User: The target is a DUF5615 domain-containing protein from an Armatimonadota bacterium.

Target sequence: MQILADHCVPVATIEALRAAGLTVHRLADVAGASMADARVAELAASRGWLLLTADRDFRLGVTYHRRQHPGVVLLRDVQTHRDAVHRRLVRLLRRPPKRLASGIAVVDRRSCRLTRTG

Starting minibinder: QPPDYSRFTEEALARLFNRYLDGEISAREAARILKRWFRQNPGSAEAQEEILSLLSFFRRGQIRFYRRQ

This is the structural model for those sequences.
Amino acid sequence: MQILADHCVPVATIEALRAAGLTVHRLADVAGASMADARVAELAASRGWLLLTADRDFRLGVTYHRRQHPGVVLLRDVQTHRDAVHRRLVRLLRRPPKRLASGIAVVDRRSCRLTRTG
Amino acid sequence: QPPDYSRFTEEALARLFNRYLDGEISAREAARILKRWFRQNPGSAEAQEEILSLLSFFRRGQIRFYRRQ
């Protein structure tokens, strides 16, 4: 599995995922300048990469209900509860459930919640 | 007190959907807000299609806890 981390994902989160053996691409490294949320979602889908973001206002309308996609993970509480969120995130992505494809997972300090679009 | 969704914007839509994903509102509550929005704030044709598409999603979607350790 390959992961696209957008600009709001902390460097420590990217490092934790890489330490767990996951391939993480930083948006800045593949796209350079800032990019609208729809373009980011299109990039991730075209590459077959799961999208990882910590943006609470991410425009999910462009990522989940209009297209098939490898999955989206939304991080909550990652700046205040880093270790708990990192453990849940790593657990999710090392052995992702099939429902994560074309789905949205929300990972916070207490839970991982999954919804499917299709 | 519920947020004021008297006017459609992409920011308001993102906030509504994130409240649903966070479990703060049910799918039924989200659909009710979107229906009112559709009637009160026509916006662009693209915005109206987005609202209708999300209404369809809320009828089908359910949040499930992932319990894999």

All structures and binding changes here come from a computer model's assessment of predicted interfaces, not from measurement.

What does A14L/F65E do to the binder?

Advisor: The starting design has no reliable pose, so A14, in the first helix, and F65, in the tail loop, have no contacts to report. The variant is predicted to bind more tightly and becomes the parent. L14 grazes the target's D57 and F58, and E65 rests against its S111. An acid may suit this arginine-rich target, but the mutations share the credit.

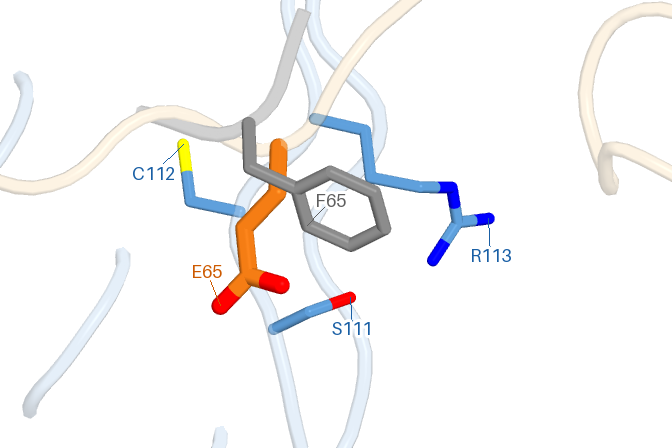
Binder mutation F65E beside the target's S111, C112 and R113, with the old side chain gray, the new one orange and target residues blue. Here and below, any dashes link polar atoms that lie close in one sampled model; some don't hold up in repeat predictions, and the text doesn't count them.

User: What about E65Q, at that contact with the target's S111?

Advisor: Predicted binding is much weaker, and the model can no longer place the binder with confidence. Glutamine is about the size of glutamate but neutral, which suggests that the charge matters, although E65 has no salt bridge in the parent.

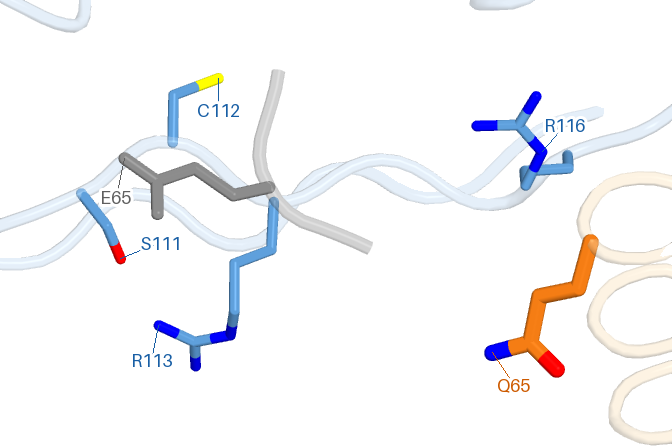
E65Q, overlaid on the parent's pose, near the target's S111, C112, R113 and R116.

User: F57, in the binder's third helix, lies against the target's I104 and T115. How does F57Y fare?

Advisor: It is predicted to bind far more weakly, with no dependable pose. Tyrosine adds only a hydroxyl, so this largely nonpolar spot may lack either room or a hydrogen-bond partner for it.

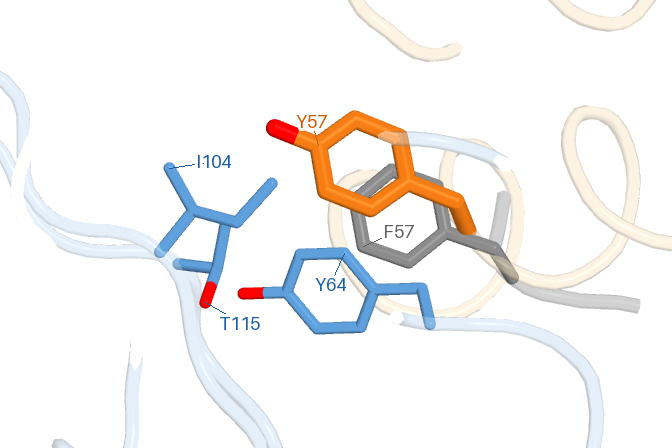
F57Y, overlaid on the parent's pose, with the target's Y64, I104 and T115.

User: In the same helix, R60 hydrogen-bonds to the backbone of the target's S102. What happens with R60K?

Advisor: The model expects weaker binding. K60 only brushes the target's R116, and the binder's F17, F57 and I63 lose contacts with the target's I104, T115 and L114, respectively. Lysine keeps the charge, so arginine's reach and hydrogen-bonding geometry probably count.

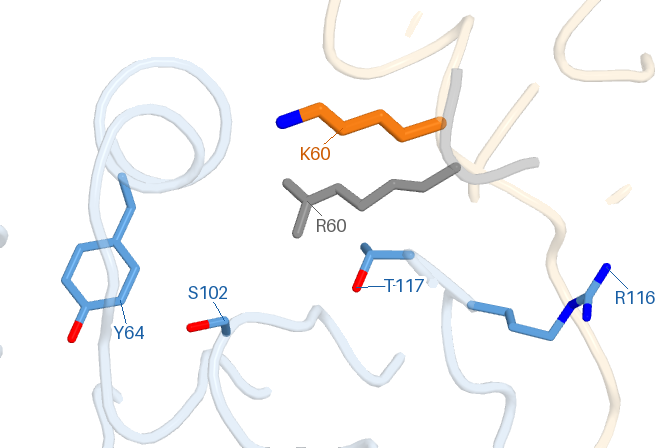
R60K with the target's Y64, S102, R116 and T117.

User: And R68P? That tail arginine presses against the target's R91 and R95.

Advisor: This variant is predicted to bind more tightly, and it is the new parent. P68 settles against the target's R91 and L92, while the binder's L13 gains contact with the target's V62. Removing a positive charge from beside two others likely relieves repulsion, and proline offers the leucine a nonpolar ring.

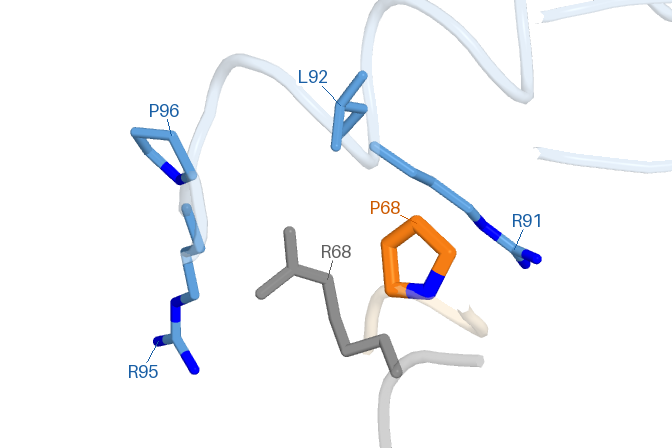
R68P beside the target's R91, L92, R95 and P96.

User: Next is S53L/Q69D. In the third helix, S53 hydrogen-bonds to the target's H65 and R66, while the terminal Q69 skims its R95.

Advisor: Predicted binding hardly changes, so the parent stays. L53 gives up the hydrogen bonds and only grazes the target's H65, and D69 has no lasting contact. The binder's F17, L54 and F57 now meet the target's L60, perhaps offsetting those bonds and the packing lost by its L13 and F17.

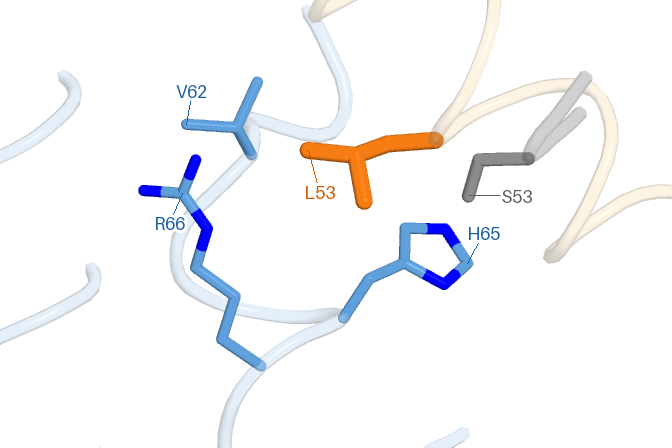
S53L with the target's V62, H65 and R66.

User: How about E49W/R60P? In this parent, E49 lightly touches the target's R66, and R60 its R116 and T117.

Advisor: The pair is predicted to bind more weakly. W49 still only skims the target's R66, and P60 has no steady partner, though the binder's L14 gains packing on the target's F58. Proline could disturb the third helix and lacks arginine's hydrogen bonding, but the tryptophan may contribute too.

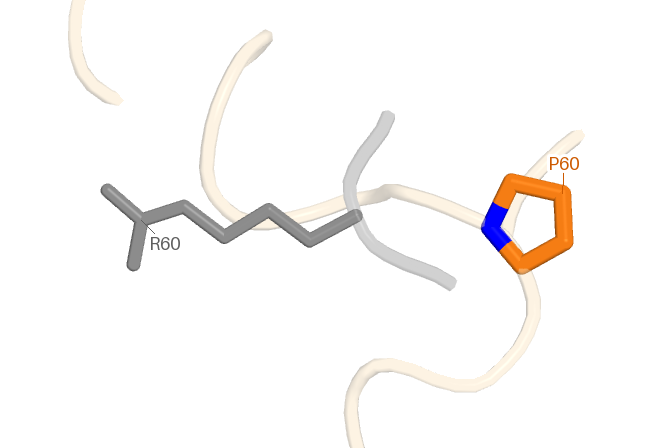
R60P, with the parent overlaid on the variant's pose and no target residue near enough to draw.

User: L21, in the first helix, sits on the target's I104 and V106, with a backbone hydrogen bond to its R113. L54, in the third, sits on its H65. What does L21A/L54I do?

Advisor: Binding is predicted to be much weaker, and no trustworthy pose remains. Alanine would leave the hydrophobic patch poorly covered, and isoleucine's branching may fit the helix less well. Either could be responsible.

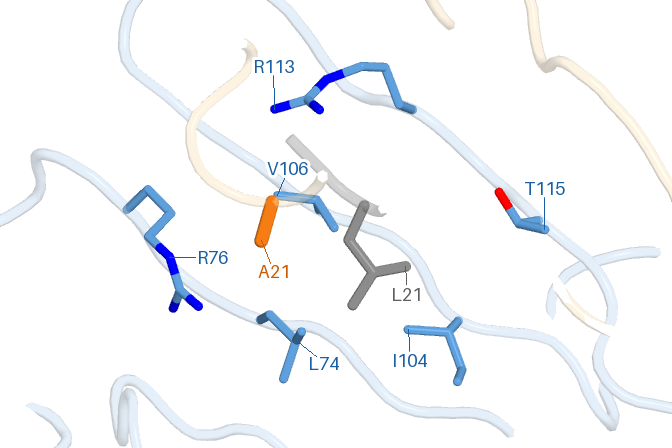
L21A with the target's L74, R76, I104, V106, R113 and T115.

User: What about I63L/R64E in the tail? I63 lies along the target's R113, L114 and T115, and R64 pairs backbone to backbone with its L114.

Advisor: The prediction is about level with the parent, so neither mutation is kept. L63 keeps those neighbors and adds the target's V106, while E64 retains the backbone bond and leans on its R116. A bond between backbones can plausibly survive a charge reversal, though opposing effects could also be cancelling.

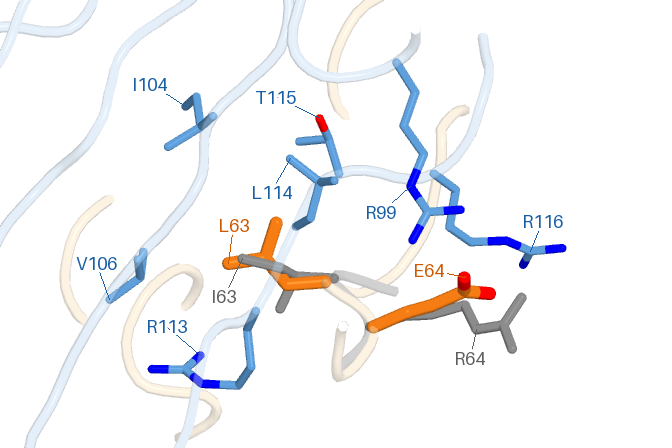
I63L/R64E with the target's R99, I104, V106 and R113 through R116.

User: And L54G/I63L, changing the residues against the target's H65 and its R113 to T115 stretch?

Advisor: Weaker binding is predicted. G54 has no stable contact, L63 no longer packs against the target's L114, and the binder's S53 loses its hydrogen bond to the target's H65, despite new packing by the binder's F57 and R60. Since I63L was tolerated alongside R64E, glycine is the likelier cause: it removes a side chain and tends to loosen helices.

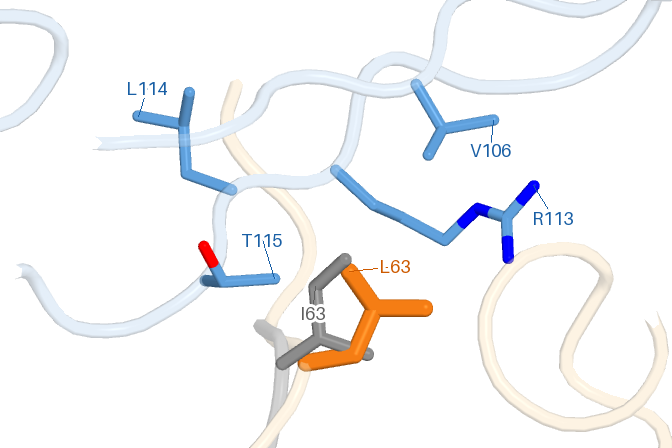
I63L beside the target's V106, R113, L114 and T115.

User: What does L54F/R64E give? Again, L54 touches the target's H65, and R64 bonds to the backbone of its L114.

Advisor: This combination is predicted to bind more tightly and takes over as parent. F54 stays against the target's H65, while E64 keeps the backbone bond and forms salt bridges with the target's R99 and R116. Aromatic packing and complementary charge are both plausible reasons. R64E brought no net gain with I63L, so it cannot be credited alone.

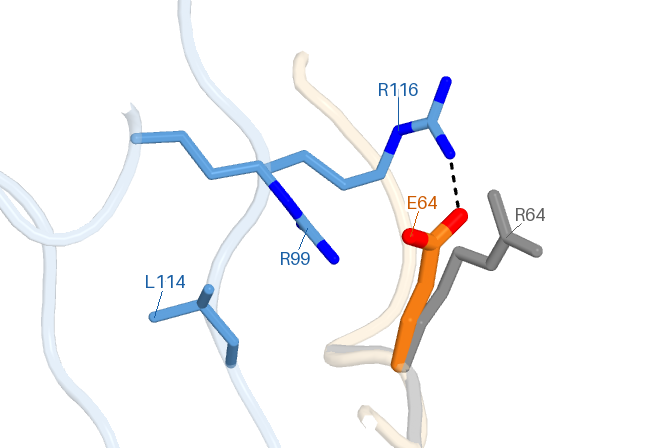
R64E with the target's R99, L114 and R116.

User: E50, in the third helix, just brushes the target's V62 and R66. What about E50L?

Advisor: The model predicts tighter binding, so E50L is carried forward. L50 makes only glancing contact with the target's V62, H65 and R66. Leucine may suit the valine or steady the helix, but such faint contacts do not really explain the gain.

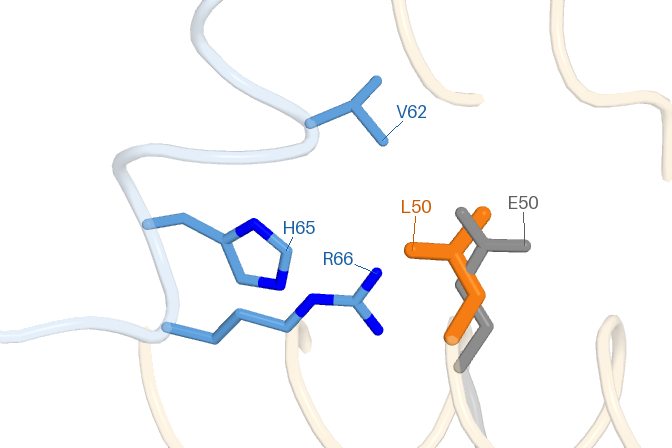
E50L near the target's V62, H65 and R66.

User: And G61S? That loop glycine makes slight contact with the target's R116.

Advisor: Predicted binding is essentially unchanged, and the parent stands. S61 skims the target's T115, R116 and T117. Elsewhere, gains and losses seem to balance: the binder's L21, for example, shifts from the target's V106 to its I104.

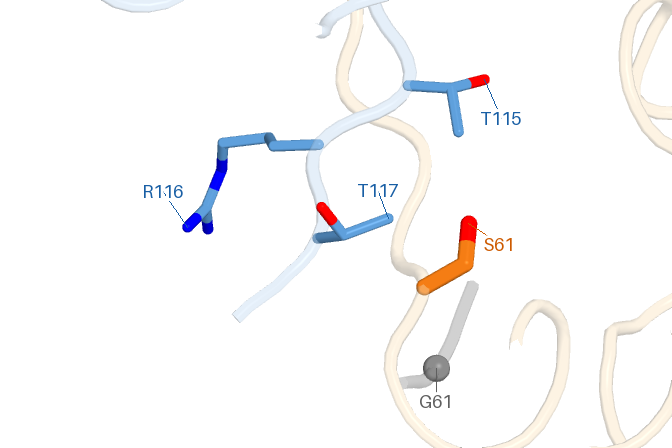
G61S near the target's T115, R116 and T117, with the parent overlaid on the variant's pose.

User: How does N18Q/R60F do? N18, in the first helix, hydrogen-bonds to the target's R76 and D57 backbone. R60 now lies along its R116 to G118, with a backbone hydrogen bond to R116.

Advisor: It is predicted to bind far more weakly. Q18 bonds to the backbone of the target's R56 instead, and F60 moves to its H65, S102 and T115. The binder's tail gains contacts, but its L14 and F17 lose some. The longer amide may misalign the first helix, though the two mutations cannot be separated.

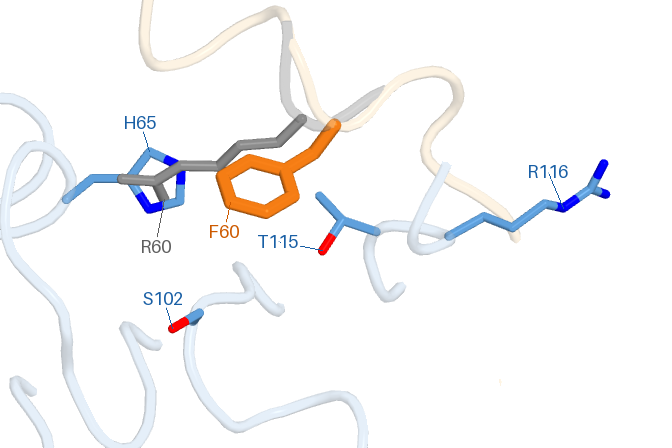
R60F with the target's H65, S102, T115 and R116, the parent overlaid on the variant's pose.

User: What about Y20F/Q62E? Y20, in the first helix, grazes the target's T115, and Q62, in the tail, its R116.

Advisor: The variant is predicted to bind about as well as the parent, which is retained. F20 and E62 keep the same faint contacts. Both seem peripheral, and the added acid forms no salt bridge.

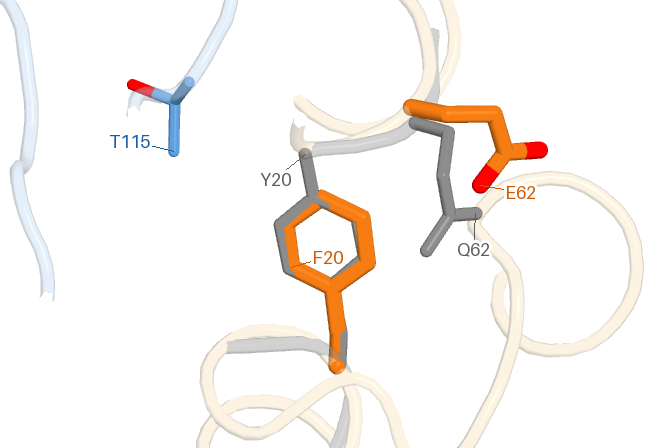
Y20F/Q62E with the target's T115.

User: And L14Y/R60H? L14 rests on the target's R59 and V62, and R60 on its R116 to G118.

Advisor: Predicted binding weakens sharply. Y14 trades the target's V62 for F58, and H60 only brushes its R116 and T117. The binder's N18 loses its bond to the target's D57, and the binder's I63 leaves T115. Tyrosine may be too bulky and histidine too short, but neither is isolated.

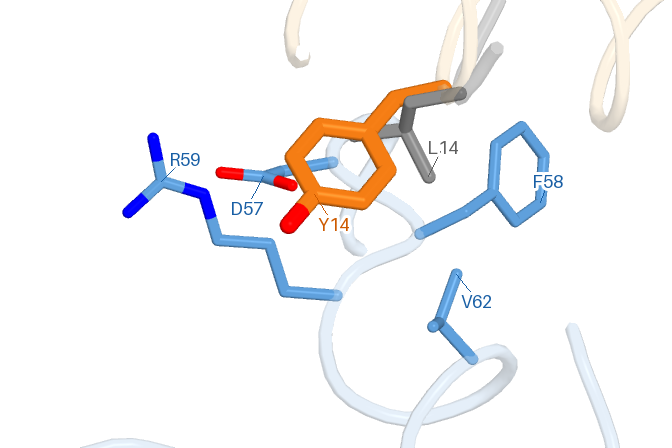
L14Y with the target's D57, F58, R59 and V62.

User: Which design is best overall, and what does this target want?

Advisor: The best carries A14L/E50L/L54F/R64E/F65E/R68P. It has a confidently modelled interface and is predicted to bind much more tightly than the start.

Final sequence: QPPDYSRFTEEALLRLFNRYLDGEISAREAARILKRWFRQNPGSAEAQELILSFLSFFRRGQIEEYRPQ

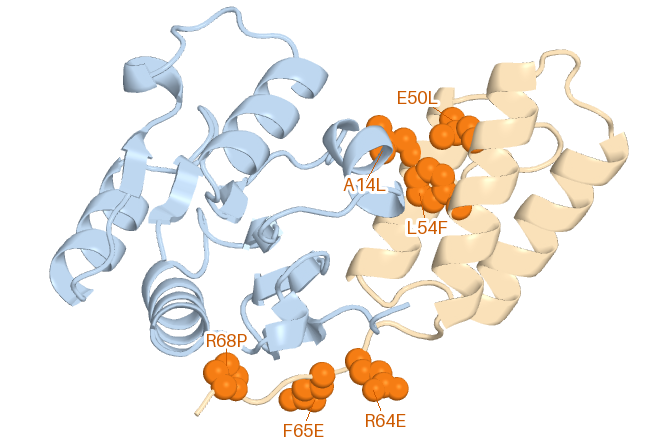
The final complex, with the target pale blue, the binder pale orange and side chains that differ from the start as orange spheres.

The predictions favor nonpolar side chains on the binder's helices: L14 against the target's V62, F17 and L21 over its F58, I104 and V106, and F54 and F57 against its H65, with L50 at the edge. Polar binder residues add anchors, with N18 and D22 meeting the target's R76 and S53 its H65. Arginine is favored at binder position 60, as every variant replacing it is predicted to bind more weakly, though only R60K tests that alone.

In the tail, the model favors aliphatic packing at 63 and backbone pairing of E64 and Y66 with the target's L114 and C112. It also favors glutamate at 65 and proline at 68, against the target's R91 and L92. The predictions argue against arginine at 68, glutamine at 65 and tyrosine at 57. Less certainly, since these come from paired mutations, they discourage shrinking the binder's L21, placing glycine at 54, or enlarging its L14 or N18.